The target is the SpoT-like ppGpp hydrolase domain protein of Orientia tsutsugamushi.

Target sequence: MEMIQILRIQRSQNKTELLLIKLFDRFHNIITIFIKPLQKRQEIIFETQQKFIALAEYLKLPEIGERLSEYCKLVWQQRNITISPSPKNCT

Starting minibinder: QLRRRLRIYFSILSIGARAVRSRVRDRALRRDFRRLERALDAAERSDDPEEYFDEIIEVLRELKRRARRSRSVRALLRLMINLVESMRDIVRRQ

Predicted structure:
């Protein structure tokens, strides 16, 4: 079920606590991101940008979205070190 | 760069703590959430956030013991404890 569909279904106040639980559970993945393989880190960052920020806004917690955006920038500011051109093999 | 990450994490936890407090109906327990929020805000501003982990975990455990009437608040507090313990483990591995 997509996050947007969850937000449409969750209109009762009883569901707000479940969405907060989901937010905190997913926040744990963000905290432990550097333990994970690089491919998994990229998936977590993409999911954060596509889903977690929207969830935070739905919960009336836009400051969490701002902090998550700042975090994504911090992670992406790691240089993608392009491997230096190989020295030419001279014969 | 760890310090910048920790500041972000503590900021999110502080906002989250205020959100959890809004779900608490017991006035005395709501008041005690402010202890947690102040500790999280202080940790965010600190140059030495490692000093705050044990205090924050202790406050969270006390709040969880007192939140006997709400399973969802207890679940949220347990998640916050797990989050802070994971943050502490990350710092101690550095």
């Amino acid at each position: 079920m997509e996050m947007i569909q969850i937000l449409r279904i969750q209109r009762s106040q009883n569901k707000t606590e479940l969405l907060l639980i989901k937010l905190f559970d997913r926040f744990h993945n963000i905290i432990t991101i550097f333990i994970k393989p690089l491919q998994k880190r990229q998936e977590i960052i993409f999911e954060t940008q596509q889903k977690f920020i929207a969830l935070a806004e739905y919960l009336k917690l836009p400051e969490i979205g701002e902090r998550l955006s700042e975090y994504c920038k911090l992670v992406w500011q790691q240089r993608n070190i392009t491997i230096s051109p190989s020295p030419k093999n001279c014969t | 760069q760890l310090r910048r990450r920790l500041r972000i994490y503590f900021s999110i936890l502080s906002i989250g703590a205020r959100a959890v407090r809004s779900r608490v109906r017991d006035r005395a327990l709501r008041r005690d959430f402010r202890r947690l929020e102040r500790a999280l805000d202080a940790a965010e501003r600190s140059d030495d956030p490692e000093e705050y982990f044990d205090e924050i975990i202790e406050v969270l455990r006390e709040l969880k013991r007192r939140a006997r009437r709400s399973r969802s608040v207890r679940a949220l507090l347990r998640l916050m404890i797990n989050l802070v313990e994971s943050m502490r483990d990350i710092v101690r591995r550095q």

All structures and outcomes described here are computed predictions, unverified by measurement.

The first round makes p.Ile12Met/p.Leu76Tyr in the starting binder, our template until something beats it. Ile12 lies against target Phe27, Ile64, Arg67 and Leu68, and Leu76 against target Leu20, Ile21 and Phe24. The predicted affinity trails the template's by far. Met12 trades target Ile64 for Phe24, while Tyr76 keeps only Phe24, suggesting that the branched aliphatic side chains fit these surfaces better.

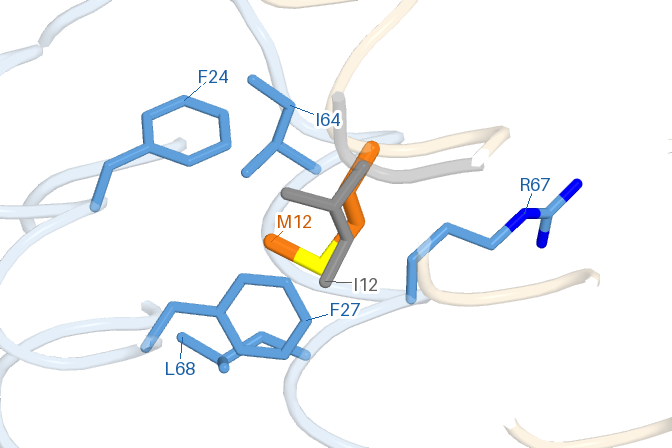
The p.Ile12Met change near target Phe24, Phe27, Ile64 and Leu68, with the old side chain gray, the new one orange and target residues blue. In every panel, a dashed line is a polar contact in that particular model; some don't hold up in repeat predictions, and the text doesn't count them.

In p.Ile8Tyr/p.Ser11Arg/p.Met80Gly, the outgoing Ile8 touches target Arg67, Glu70 and Tyr71, Ser11 touches target Arg67, and Met80 target Phe24. Predicted binding is much lower, and the binder cannot be placed reliably. Arg11 might repel target Arg67, and glycine removes hydrophobic bulk, but the effects cannot be separated.

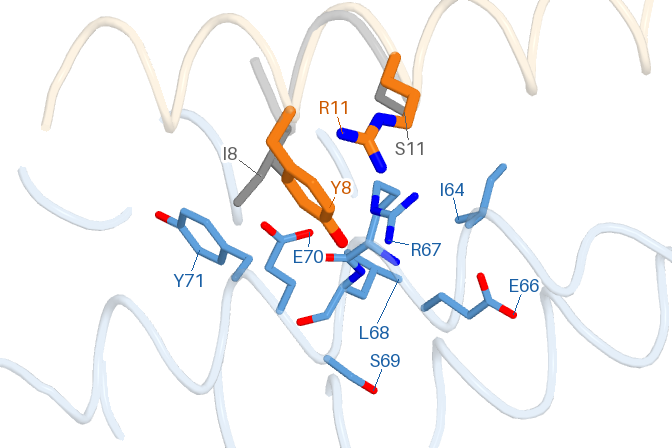
The p.Ile8Tyr/p.Ser11Arg changes, laid onto the template's pose beside target Arg67, Glu70 and Tyr71.

Next comes p.Ala75Gly/p.Leu83Phe. Ala75 grazes target Ile21, while Leu83 nestles among target Phe24, Phe27, His28 and Ile31. The pair is worth a look because it severely impairs modelled binding. No dependable pose emerges; the ring may crowd that site, and glycine may loosen the binder's fourth helix.

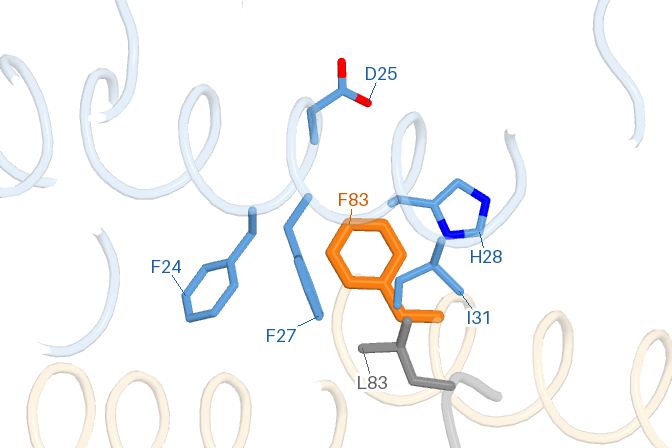
The p.Leu83Phe change among target Phe24, Phe27, His28 and Ile31.

With p.Arg5Ile/p.Ile12Val/p.Ser86Trp, we revisit Ile12 and alter Arg5, which leans on target Phe34, Tyr71 and Leu74, and Ser86, which hydrogen-bonds to target His28. Afterwards the binder is expected to hold on far more loosely than the template. Its placement is uncertain, though valine could underfill its site and tryptophan overfill serine's.

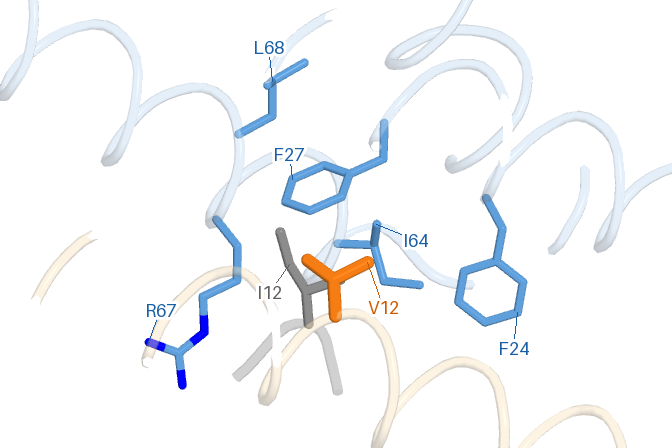
The p.Ile12Val change near target Phe27, Ile64, Arg67 and Leu68.

Round five, p.Ile8Leu/p.Leu83Phe, alters the isoleucine over target Arg67, Glu70 and Tyr71 and the leucine beside target Phe24 and Phe27. Modelling suggests a large loss of affinity, with no trustworthy pose. Both Phe83 variants thus fare badly, which hints at crowding, although neither tests it alone.

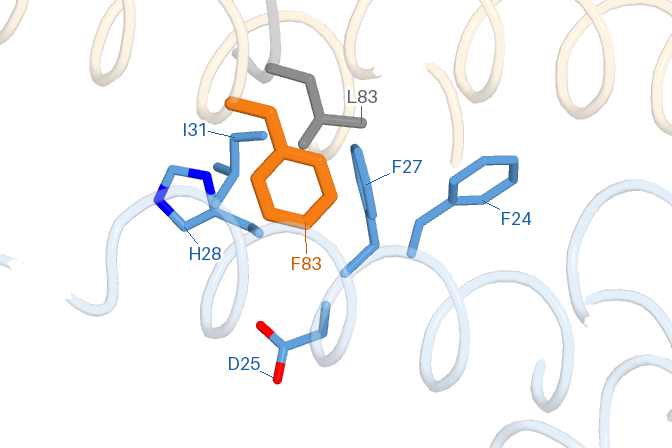
The p.Leu83Phe change beside target Phe24, Asp25, Phe27, His28 and Ile31.

The p.Arg5Pro/p.Ala75Ile/p.Leu76Tyr round replaces the arginine on target Phe34, Tyr71 and Leu74, along with two neighbours facing target Ile21. The computed affinity falls far short of the template's. Contacts cannot be assigned confidently, but proline probably disturbs the binder's first helix, and Tyr76 again accompanies a large loss.

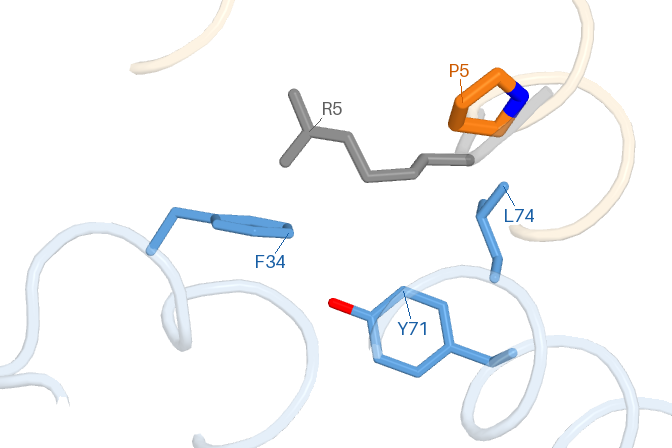
The p.Arg5Pro change, laid onto the template's pose near target Phe34, Tyr71 and Leu74.

In p.Arg23Leu/p.Ser86Gly, both original residues make polar contacts. Arg23 forms a salt bridge with target Glu17, hydrogen-bonds to the target's Gln13 backbone and rests on its Thr16 and Leu20; Ser86 bonds to target His28. Predicted binding is much lower. The binder shifts, Leu23 touches only target Glu17, and Gly86 makes no lasting contact. Losing those polar anchors is the likely cost.

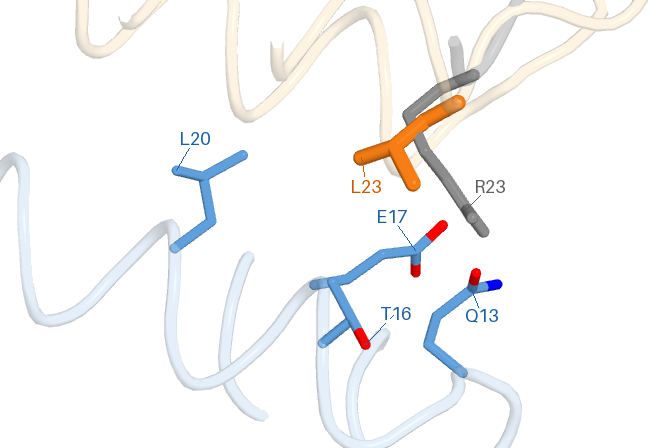
The p.Arg23Leu change near target Gln13, Thr16, Glu17 and Leu20.

Then comes p.Tyr9Arg/p.Ser11Asn/p.Ala19Thr. Tyr9 contacts target Phe27 and Ile31 and hydrogen-bonds to target Tyr71; Ser11 meets target Arg67, and Ala19 target Leu61. The set deserves attention because it sharply weakens predicted binding. Without a credible pose, the contacts offer no explanation.

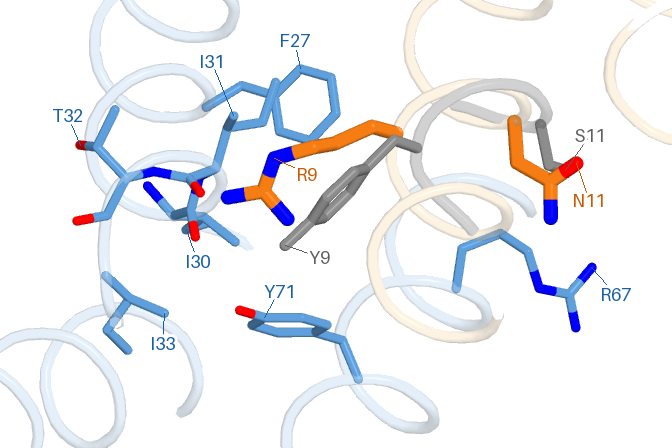
The p.Tyr9Arg/p.Ser11Asn changes, laid onto the template's pose near target Phe27, Ile31, Arg67 and Tyr71.

The p.Arg4Gln/p.Ile90Thr round alters residues resting on target Leu74 and Ile31, respectively. The binder is then predicted to grip more loosely than the template. Gln4 keeps its partner, but Thr90 only brushes target Ile31, so reduced hydrophobic contact may contribute.

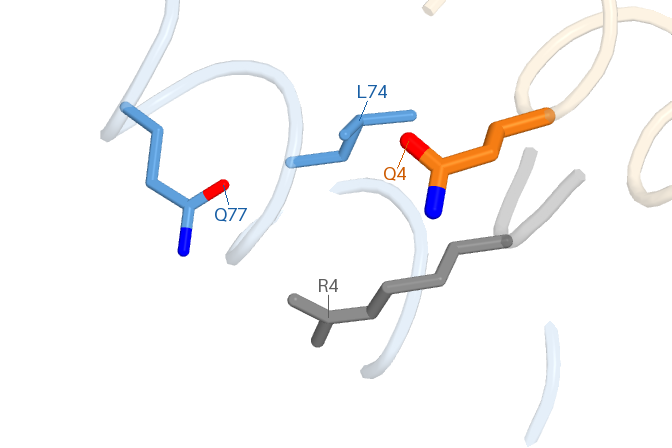
The p.Arg4Gln change beside target Leu74 and Gln77.

In p.Arg4Leu/p.Leu76Ala/p.Leu83Ile, the arginine sits on target Leu74 and the two leucines flank target Phe24. Modelling suggests that the binder loses affinity. Leu4 and Ile83 retain their partners, whereas Ala76 lets go of target Leu20 and Ile21. Alanine is plausibly too short here, even though binder Ala19 picks up target Leu20.

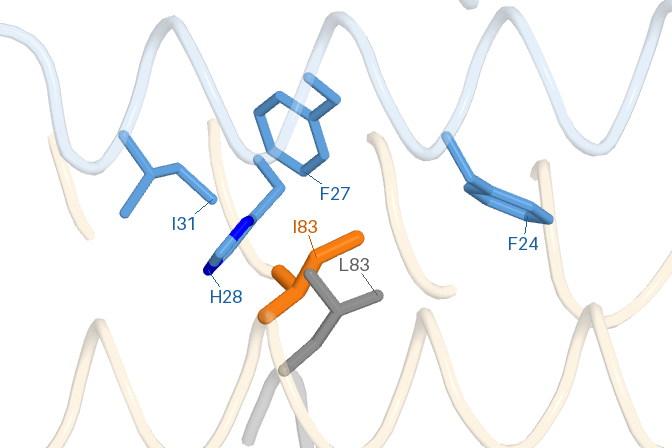
The p.Leu83Ile change among target Phe24, Phe27, His28 and Ile31.

Round eleven, p.Ile15Glu/p.Leu83Glu, replaces Ile15, on target Glu63 and Ile64, and Leu83, in the target's aromatic cluster. The expected affinity lags far behind the template's, and the pose is unresolved. One carboxylate would probably face the like charge of target Glu63, while the other would have to shed water in a largely hydrophobic site.

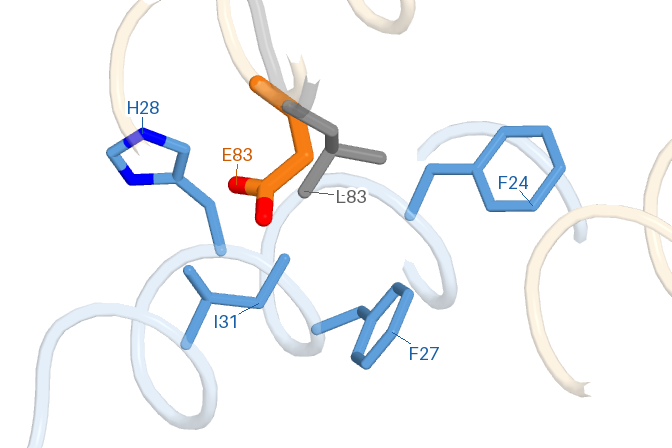
The p.Leu83Glu change, laid onto the template's pose among target Phe24, Phe27, His28 and Ile31.

In p.Glu51Arg/p.Ser72Asn, Glu51 lies on the binder's third helix without a persistent target contact, and Ser72 hydrogen-bonds to target Glu17. Predicted binding is higher, and this becomes the template. Asn72 keeps the bond, perhaps with a better reach, while Arg51 stays off the interface; either could be responsible. Binder Ala19 gains target Leu20, Arg5 leaves target Phe34, and Tyr9 releases target Tyr71, so that hydrogen bond seems dispensable.

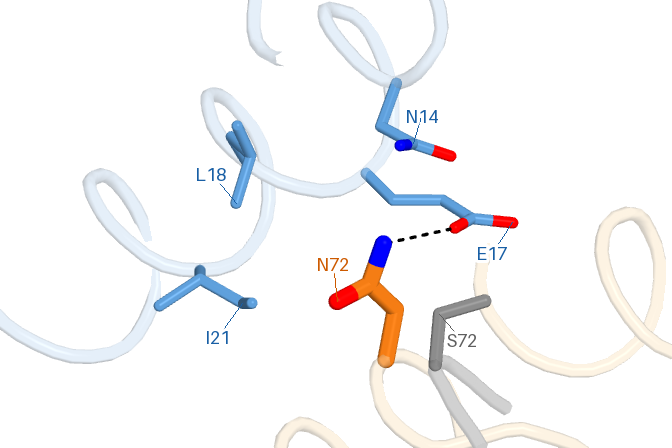
The p.Ser72Asn change near target Asn14, Glu17, Leu18 and Ile21.

On this template comes p.Arg5Lys/p.Met80Phe/p.Asp89Ala. Arg5 touches target Tyr71 and Leu74, Met80 touches target Phe24, and Asp89 has no steady partner. The binder is now expected to hold on more tightly, and all three changes are carried forward. Lys5 and Phe80 keep the same partners, and Ala89 finds none. Target Phe24 gains binder Ile12 and Leu83 while losing binder Val20 and Leu76. Repacking around a ring-to-ring contact may help, though no change is tested alone.

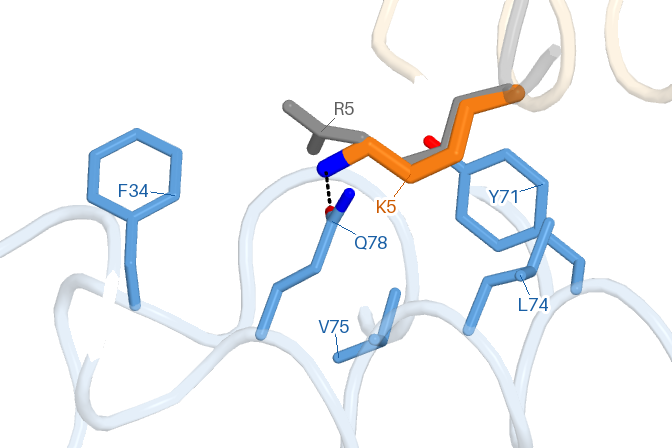
The p.Arg5Lys change near target Phe34, Tyr71, Leu74 and Gln78.

Next is p.Ser11Gln/p.Ile15Arg/p.Leu83Ile. Ser11 now hydrogen-bonds to target Arg67, Ile15 covers target Glu63 and Ile64, and Leu83 occupies the target's aromatic cluster. The combination is instructive because it impairs computed binding. Gln11 touches target Arg67 without the bond, while Arg15 gains a salt bridge to target Glu63 and a hydrogen bond to the target's Lys60 backbone. Ile83 keeps its partners, but binder Met87 loses target Ile31. Both Ile83 variants fall back, so branching near the backbone may fit less well.

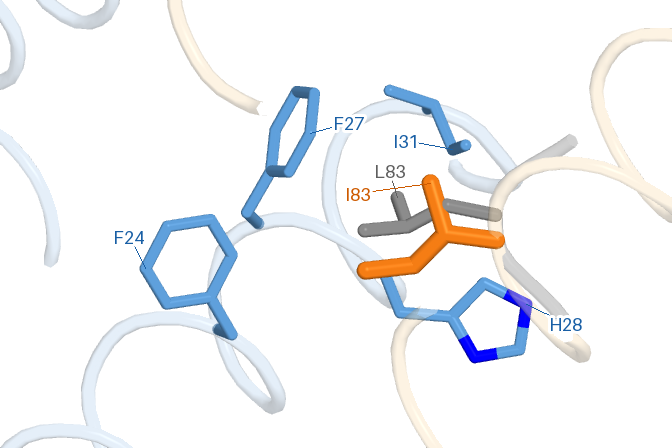
The p.Leu83Ile change facing target Phe24, Phe27, His28 and Ile31.

In p.Arg4Phe/p.Tyr9Arg/p.Arg93Ala, Arg4 starts salt-bridged to target Glu70 and against target Leu74, Tyr9 lies on target Phe27 and Ile31, and Arg93 has no regular contact. Modelling suggests that affinity is roughly retained, and the template stays. Phe4 keeps only target Leu74; Arg9 keeps tyrosine's partners and bonds to target Tyr71. Gains and losses may cancel, and Arg9 appears tolerable in this setting.

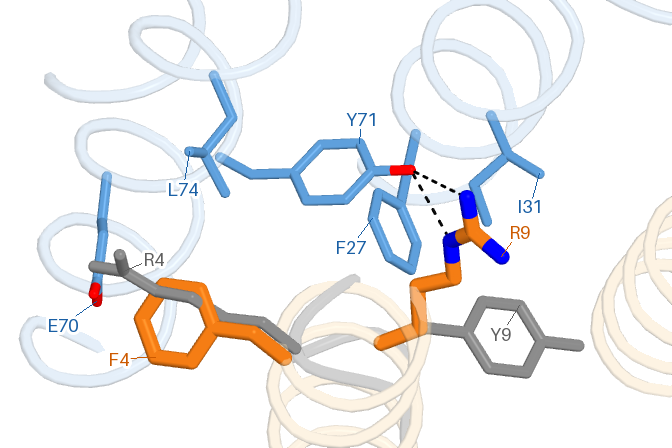
The p.Arg4Phe/p.Tyr9Arg changes near target Phe27, Ile31, Glu70, Tyr71 and Leu74.

The p.Ser11Gln/p.Ile15Gly round returns to the serine bonded to target Arg67 and the isoleucine on target Glu63 and Ile64. The binder is predicted to hold on about as tightly as the template, which is kept. Gln11 rests on target Arg67 and Gly15 scarcely reaches target Ile64. Neither original side chain seems essential, which points to Arg15 or Ile83 in round fourteen.

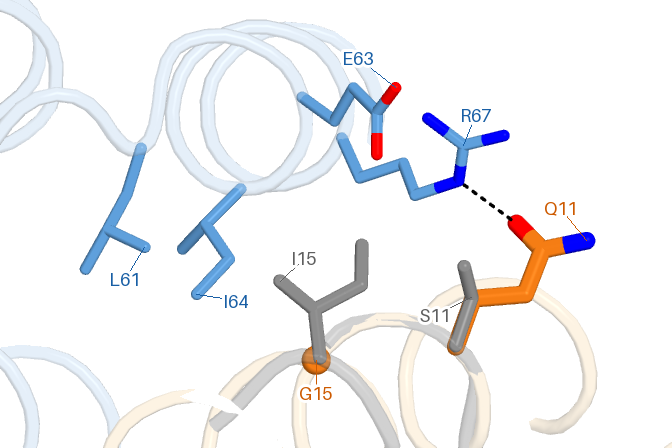
The p.Ser11Gln/p.Ile15Gly changes near target Leu61, Glu63, Ile64 and Arg67.

The best design carries p.Arg5Lys/p.Glu51Arg/p.Ser72Asn/p.Met80Phe/p.Asp89Ala. It is predicted to bind far better than the start, through a confidently modelled interface.

Final sequence: QLRRKLRIYFSILSIGARAVRSRVRDRALRRDFRRLERALDAAERSDDPERYFDEIIEVLRELKRRARRSRNVRALLRLFINLVESMRAIVRRQ

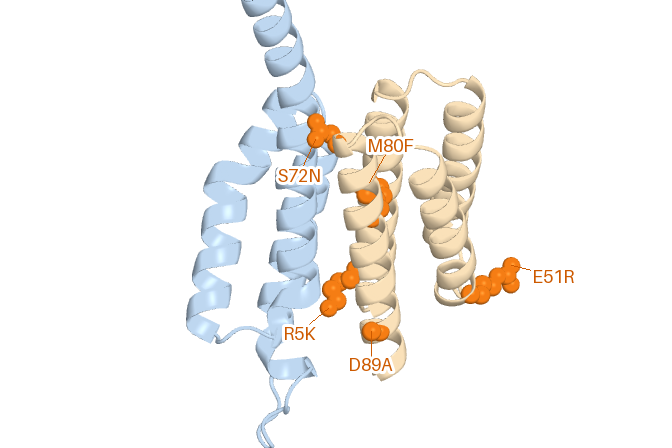
The final complex, with the target pale blue, the binder pale orange and side chains that differ from the start as orange spheres.

The predictions favor a binder whose first and fourth helices cover the target's hydrophobic strip of Leu20, Ile21, Phe24, Phe27 and Ile31. On the binder, that means medium aliphatic side chains at Ile12, Leu76, Leu79 and Leu83, with an aromatic ring welcome at position 80. Ile8 and Lys5 extend the packing to target Tyr71. Polar anchors belong at the rim: Arg23 and Asn72 on target Glu17, and a small hydrogen-bonding Ser86 on target His28. Binder positions 4, 9, 11 and 15 appear more forgiving.

Because changes always come in groups, individual preferences remain inferences. With that caution, the predictions disfavor a ring, a charge or isoleucine at binder position 83, tyrosine or alanine at 76, methionine or valine at 12, proline at 5, glycine in the fourth helix, and loss of the polar anchors.